Our target is SixA, a phosphohistidine phosphatase from Alteromonadaceae, possibly just one domain of the protein.

Target sequence: MRLFIMRHGEAEPYNTSDEARNLTIYGRSQAQQAGIWLKQEYDQIDMALVSPFVRAKQTLESIQQFVDVGRVEINTDITPCGNPSLVHDYVDVLLNEHSDVKSLLLVAHMPIVSFLLDEFCKSNQAALFGTASIFSVDYDVSISRGMPGSIFFPD

We start from this 67-residue minibinder with three helices: SEEEAKEILKKMRETRNKMKKEMSEKNKDEEKIAKLFYRLEELYGELKEVVGDEKAKKYRFFKGSNF

Computed backbone of the complex, before any changes:
């Protein structure tokens, strides 16, 4: 199956709370580009897990303009400071219970996306995600491990 | 220099390991994680000054490995 790990698009630097920070105009453009790339790469996304933070939800909304996304779940563990090992365990359970999910998109934040990539690949690459960047993984749930695939960088 | 770049990369990995430890805690300190992330971005800026933007970018994104 194909796993896509994404950092949200560029966001406003200031708001009354971090959770409520909106995407910039450029951040929405980045996410739209990501949606076009996802459409070309796999045609549809069977399921997305999205952080409850406004900027992550807005990123997914912009993606959905260009690629069909089946089930969407708000996941409270893929926040900036979430536990990447627990997220890995949850994704394994979810994929074992839903064999019809062949493409899964995670929309989250730095630093957690860097650790998620290393969790799913069982690696120590310490990648630094740019805003709206997507790292794909050819993931095998039967061994809880994947191989790195294509990477998207917005303009 | 190559030695300066290696020292910066070592500090970046140490900083990342501290973040991983804190992010795994039941009562994690989110302020500490944020400071460690800021430190990691500072170190990446230092790496760019030492090796230039193009070389620094290969540490920013996962590249195919020897799998």
């Amino acid at each position: 199956m194909r796993l896509f790990i994404m950092r949200h698009g560029e966001a406003e630097p200031y708001n009354t709370s971090d959770e409520a920070r909106n995407l910039t105009i450029y951040g929405r453009s980045q996410a739209q580009q990501a949606g076009i790339w996802l459409k070309q790469e796999y045609d549809q996304i069977d399921m997305a897990l999205v952080s409850p933070f406004v900027r992550a939800k807005q990123t997914l909304e912009s993606i959905q303009q260009f690629v069909d996304v089946g089930r969407v779940e708000i996941n409270t563990d893929i926040t900036p400071c979430g536990n990447p090992s627990l997220v890995h365990d949850y994704v394994d359970v979810l994929l074992n219970e839903h064999s019809d999910v062949k493409s899964l998109l995670l929309v989250a934040h730095m630093p957690i996306v860097s650790f998620l990539l290393d969790e799913f690949c069982k690696s120590n690459q310490a990648a630094l995600f740019g805003t709206a960047s997507i790292f794909s993984v050819d993931y095998d749930v039967s061994i809880s491990r994947g191989m790195p695939g294509s990477i998207f960088f917005p303009d | 220099s190559e030695e300066e770049a290696k020292e910066i990369l070592k500090k970046m990995r140490e900083t990342r390991n501290k973040m991983k430890k804190e992010m795994s805690e039941k009562n994690k300190d989110e302020e500490k994680i944020a400071k460690l992330f800021y430190r990691l971005e500072e170190l990446y800026g230092e790496l760019k000054e030492v090796v230039g933007d193009e070389k620094a970018k290969k540490y920013r994104f996962f590249k195919g490995s020897n799998f």

The site on SixA spans a loop around C81, a helix carrying P111, S114, F115 and D118, a loop from N124 to L128, and the aromatic residues F135 and F153. Every structure and every effect here comes from comparing computed models, and nothing is measured.

## Variant M19V

In the M19V variant, the predicted bond with the target is weaker than in the starting design. M19, in the binder's first helix, rests against the target's P111 and F115. Valine may be too short to reach them, but the model cannot place this variant reliably.

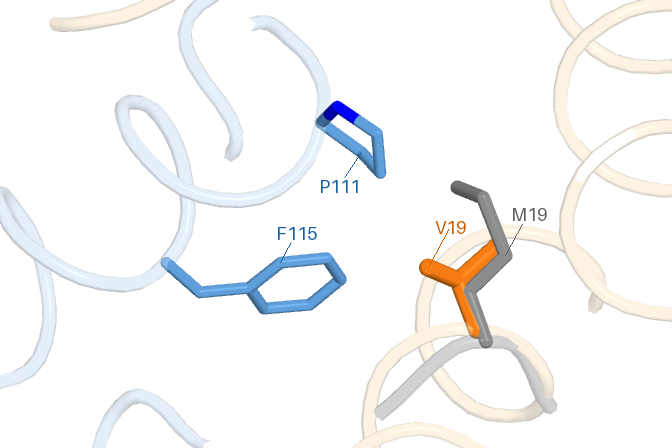
M19V laid onto the earlier pose near P111 and F115, with the old side chain gray, the new one orange and target residues blue. These views use one predicted model apiece and draw its polar contacts as dashes; some don't hold up in repeat predictions, and the text doesn't count them.

## Variant K63L

K63L strengthens the predicted interaction. The lysine, in the binder's tail, has no consistent partner. Leucine leans on the target's A126 and forms a backbone-to-backbone hydrogen bond with Q125, so a nonpolar side chain probably helps the tail settle against this loop. We carry K63L forward.

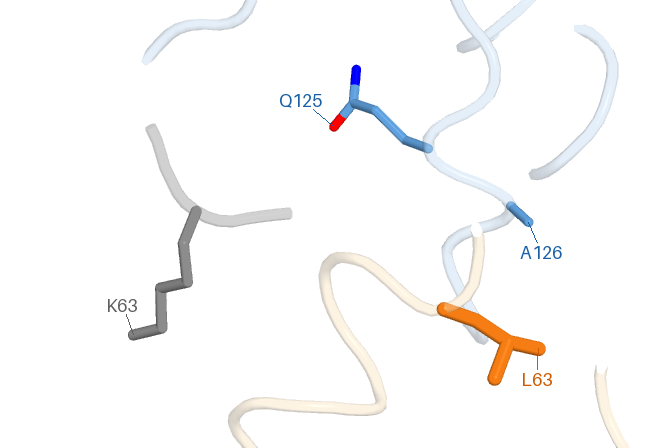
K63L beside the target's Q125 and A126, with the old binder laid onto the new pose.

## Variant R60M

R60M is predicted to be strongly unfavorable. Methionine, in the binder's third helix, removes a positive charge near the target's R7 and keeps the backbone bond to L128. It also gives up arginine's other hydrogen bonds to the L128 and F129 backbone, and trades packing on F153 for F129. These mixed changes don't clearly explain so large a drop.

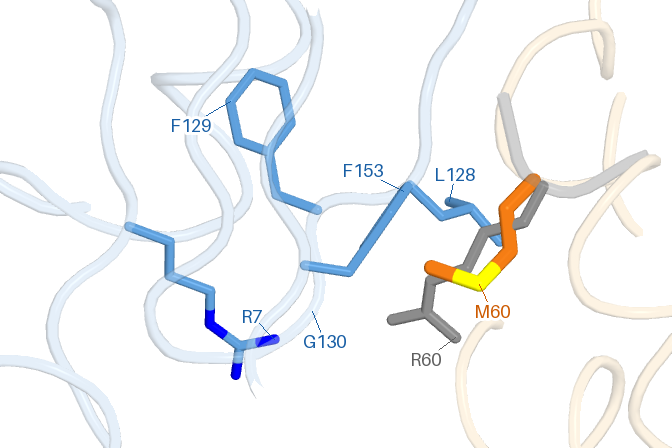
R60M with the target's R7, L128, F129 and F153.

## Variant R60I, F61L

With R60I and F61L together, the binder is expected to grip better. I60 keeps the backbone bond and packing with the target's L128, without a like charge near R7. L61 touches the target's F135 and F153, where phenylalanine touched I151 and F153, and adds a backbone hydrogen bond to Q125. We can't divide the credit here, and both replacements stay.

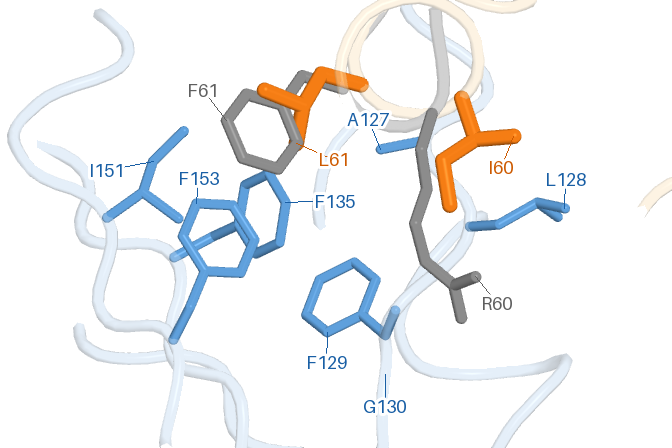
R60I and F61L near the target's L128, F135, I151 and F153.

## Variant G64Y

Modelled with the target, G64Y seems a much weaker binder, with no dependable placement. G64, in the tail, forms a backbone hydrogen bond with the target's Q125. Glycine allows close approaches and unusual backbone angles, which a bulky ring may rule out.

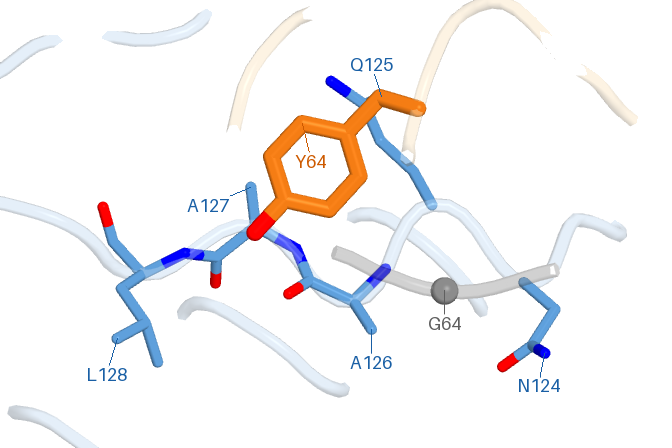
G64Y laid onto the earlier pose along the target's N124 to L128.

## Variant M23L

For M23L, predicted affinity is lower than in the best design so far. From the first helix, methionine spans the target's C81, P111, I112 and F115. Leucine keeps only C81 and F115, suggesting that this hydrophobic patch suits a longer, more flexible chain.

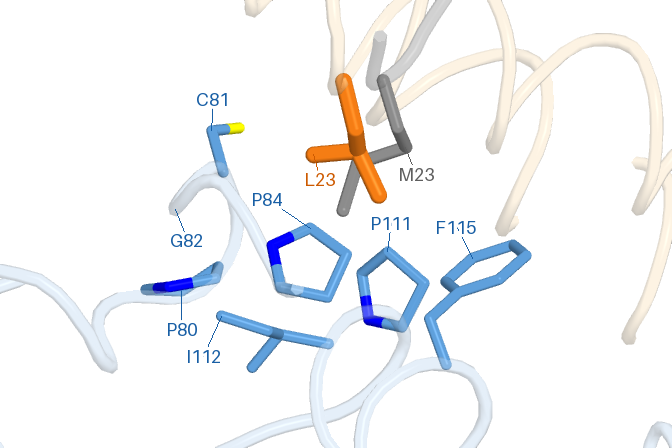
M23L among the target's C81, P111, I112 and F115.

## Variant L40H

In the L40H variant, the modelled bond is weaker. L40, in the second helix, lies against the target's L128, which histidine only grazes. Backbone hydrogen bonds from binder residues 60, 61 and 63 disappear too. A polar ring is probably a poor neighbor for the target's leucine.

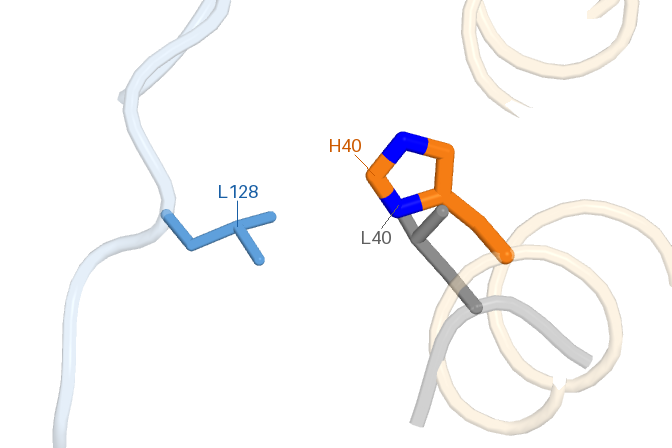
L40H next to the target's L128.

## Variant E30F

The thing to know about E30F is that it greatly weakens the predicted interaction. The glutamate, in the second helix, sits against the target's C81. Phenylalanine instead meets P84 and F115, and the binder docks differently, so the ring may not fit the original arrangement.

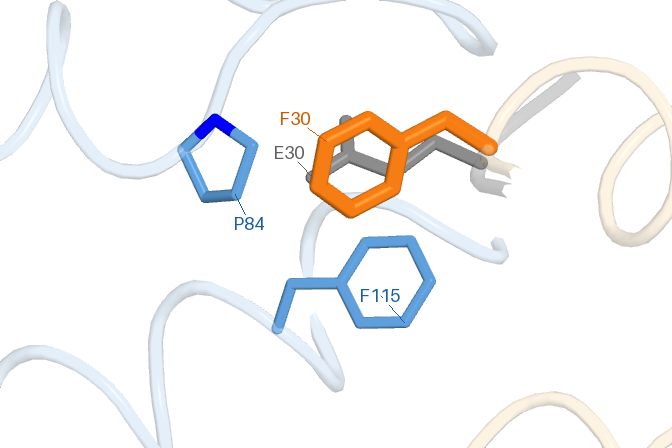
E30F near the target's P84 and F115, with the old binder laid onto the new pose.

## Variant R16K

R16K comes out strongly unfavorable in the prediction. R16, in the first helix, hydrogen bonds to the target's S114, lies against F115 and A126, and forms a salt bridge with D118. Lysine keeps only A126 and finds the Q125 backbone, while binder residues 60 and 63 lose their backbone bonds. Positive charge alone is apparently not enough here.

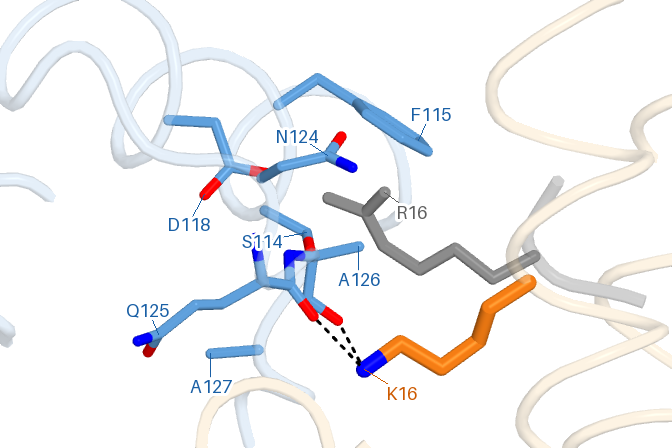
R16K with the target's S114, F115, D118, Q125 and A126.

## Variant E30F, L63Y

With E30F and L63Y, the binder is expected to grip far worse. The model finds no convincing complex, so we can't follow the old contacts, E30 with the target's C81 and L63 with Q125 and A126. E30F alone already fares badly, which leaves the effect of L63Y unknown.

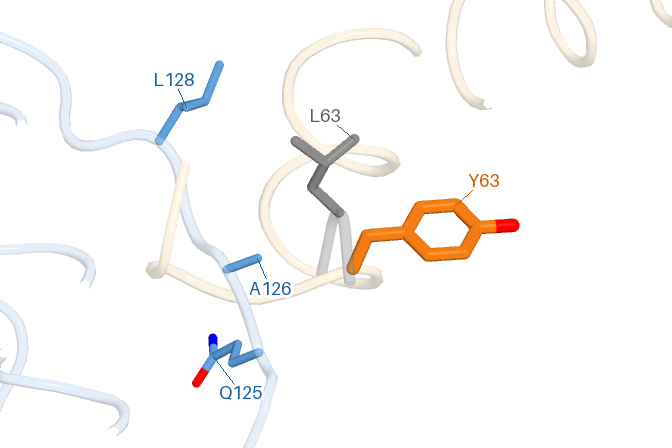
L63Y laid onto the earlier pose near the target's Q125, A126 and L128.

## Variant E30M

The modelled E30M variant looks like a much weaker binder, and its position on the target is uncertain. Both hydrophobic replacements at 30 now fare poorly. Perhaps the spot beside the target's C81 suits a polar residue, though glutamate's simple packing contact doesn't tell us why.

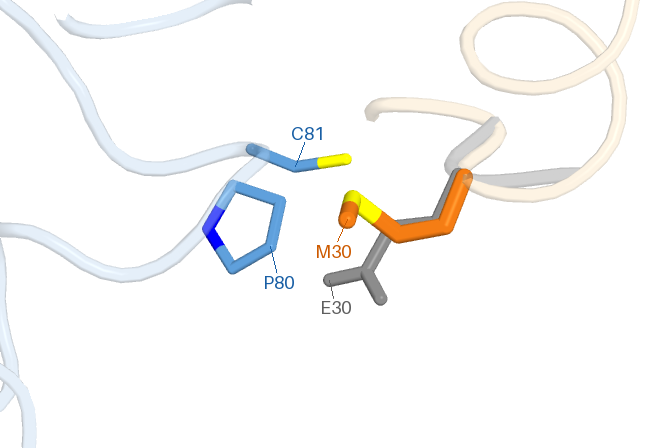
E30M laid onto the earlier pose beside the target's P80 and C81.

## Variant R16I

For R16I, computed affinity is far lower. Isoleucine keeps the target's A126 but loses S114, F115 and D118, just as lysine does. This suggests that position 16 has to reach the target's helix.

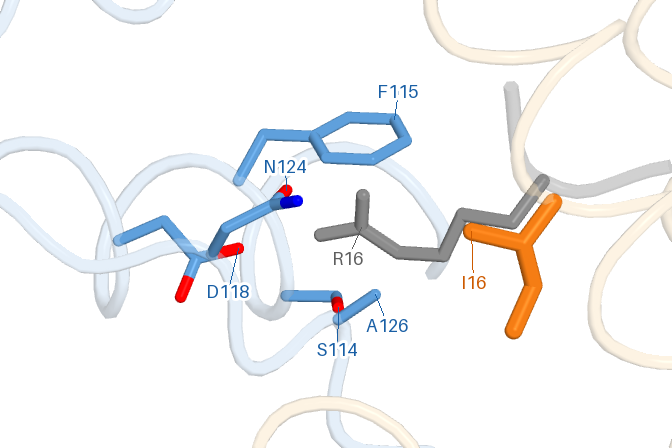
R16I with the target's S114, F115, D118 and A126.

## Variant F67N

In the F67N variant, the predicted bond is about as strong as in the best design so far. Neither side chain at the tip of the tail stays in contact with the target, which probably explains the indifference. We keep F67.

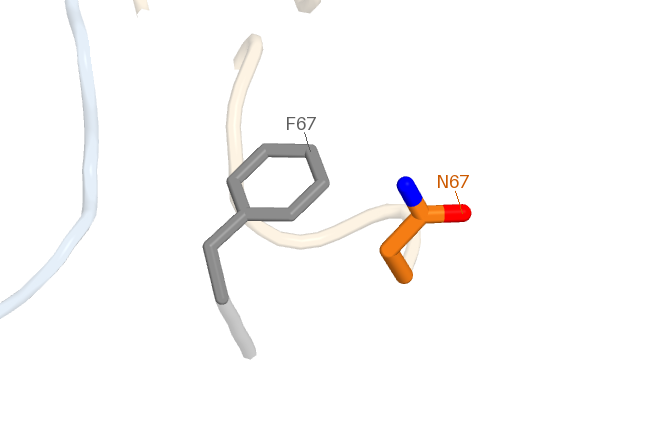
F67N with the old binder laid onto the new pose, and no target residue close enough to draw.

## Variant K20M

K20M weakens the modelled interaction. Lysine and methionine both rest on the target's F115 from the first helix, so the contacts don't account for the difference.

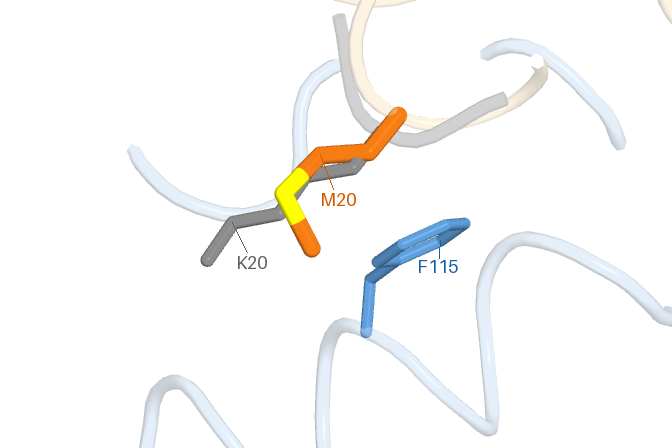
K20M against the target's F115.

## Variant M19I, K20R

M19I with K20R is predicted to be highly unfavorable. I19 still meets the target's P111 and F115, and R20 keeps F115 while adding a salt bridge to D118 and a hydrogen bond to N124. The binder's E41 also pairs with the target's R7. Yet binder residues 60 to 62 lose a backbone bond to L128 and their hold on Q125. Those losses may outweigh the gains, though we can't single out either replacement.

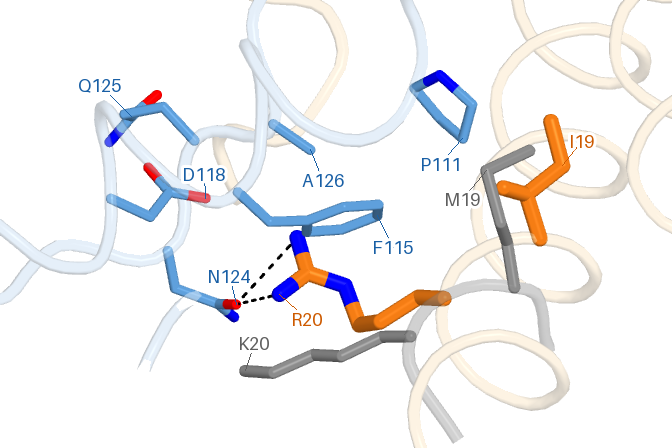
K20R and M19I near the target's P111, F115, D118 and N124.

## Variant R16Y

With R16Y, the binder is expected to grip better. Tyrosine gives up the salt bridge to the target's D118, but still hydrogen bonds to S114 and lies across S114, F115, A126 and L128. The binder's L63 now reaches L128 too. So spanning the target's helix and loop seems to matter more than charge, and we carry R16Y forward.

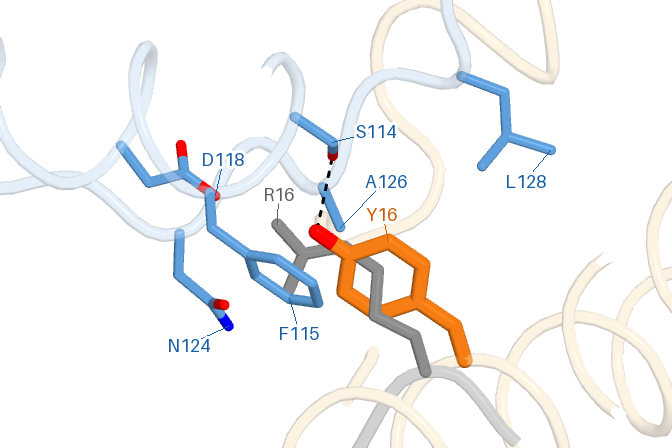
R16Y among the target's S114, F115, D118, A126 and L128.

## Variant G64I

In the model, G64I seems a weaker binder. Isoleucine gains contact with the target's A126, but the backbone bonds to Q125 from binder residues 64 and 61 are gone. As with tyrosine, a large side chain probably disturbs the tail's fit.

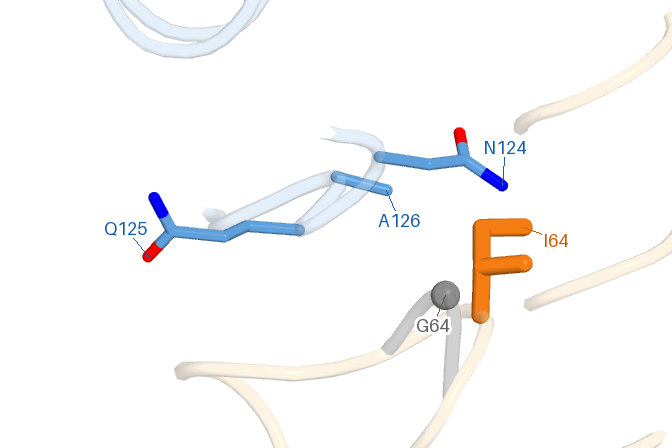
G64I beside the target's N124, Q125 and A126.

## Variant L61F

For L61F, which restores the original residue, predicted affinity is far lower. Phenylalanine keeps the target's F135 but loses F153 and the backbone bond to Q125, and the binder's F62 lets go of Q125. With I60 in place, leucine itself matters, probably because it fits better against the two aromatic rings.

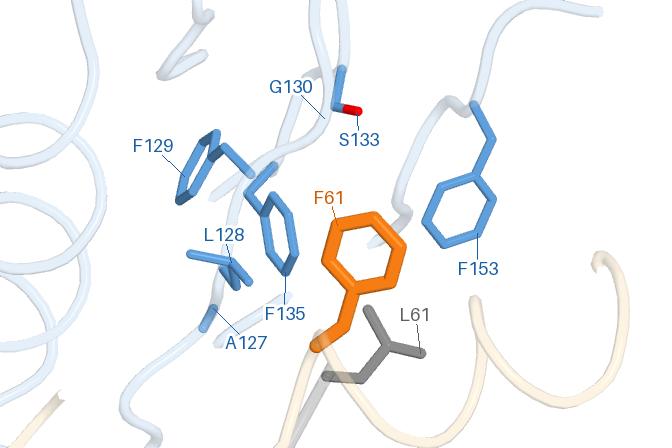
L61F near the target's L128, F135 and F153.

## Variant I33L, L63A

In the variant with I33L and L63A, the predicted bond is much weaker. L33, in the second helix, keeps the target's C81 but loses P111. A63 merely brushes Q125, without leucine's backbone bond or its packing on A126 and L128. Binder residues 28, 60 and 61 lose hydrogen bonds as well. Reduced packing is a plausible cause, but either replacement could be responsible.

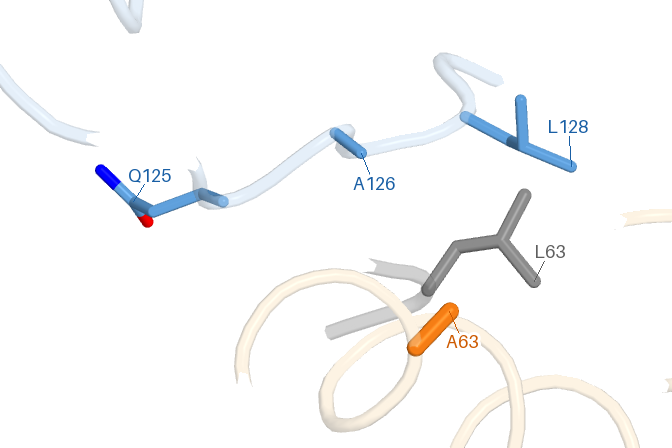
L63A beside the target's Q125, A126 and L128.

## What this target wants

The best design overall carries R16Y, R60I, F61L and K63L. It is predicted to bind far better than the start, with a confidently modelled interface.

Final sequence: SEEEAKEILKKMRETYNKMKKEMSEKNKDEEKIAKLFYRLEELYGELKEVVGDEKAKKYILFLGSNF

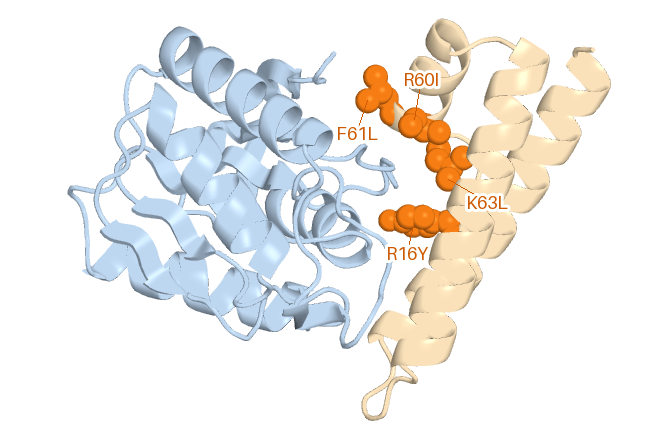
The whole final complex, with the target pale blue, the binder pale orange and the changed side chains as orange spheres.

The predictions favor a binder that covers both the target's helix and the loop after it. At binder position 16, they favor tyrosine, which can hydrogen bond to the target's S114 while packing from F115 to L128. Flexible methionines at 19 and 23 suit the patch around the target's P111 and F115, with lysine at 20. The binder's K28, E30 and I33 meet the target's C81, while F37 covers M110 and E41 pairs with R7.

Along the target's Q125 to L128, the predictions favor backbone hydrogen bonds supported by aliphatic side chains: isoleucine at binder position 60 together with leucine at 61, and leucine at 63, followed by glycine at 64.

They argue against lysine or isoleucine at 16, shorter branched residues at 19 and 23, hydrophobic replacements at 30, histidine at 40, methionine at 20 or 60, phenylalanine at 61 beside I60, and bulk at 64. And they give no reason to chase new salt bridges at the expense of the backbone bonds to the target's loop.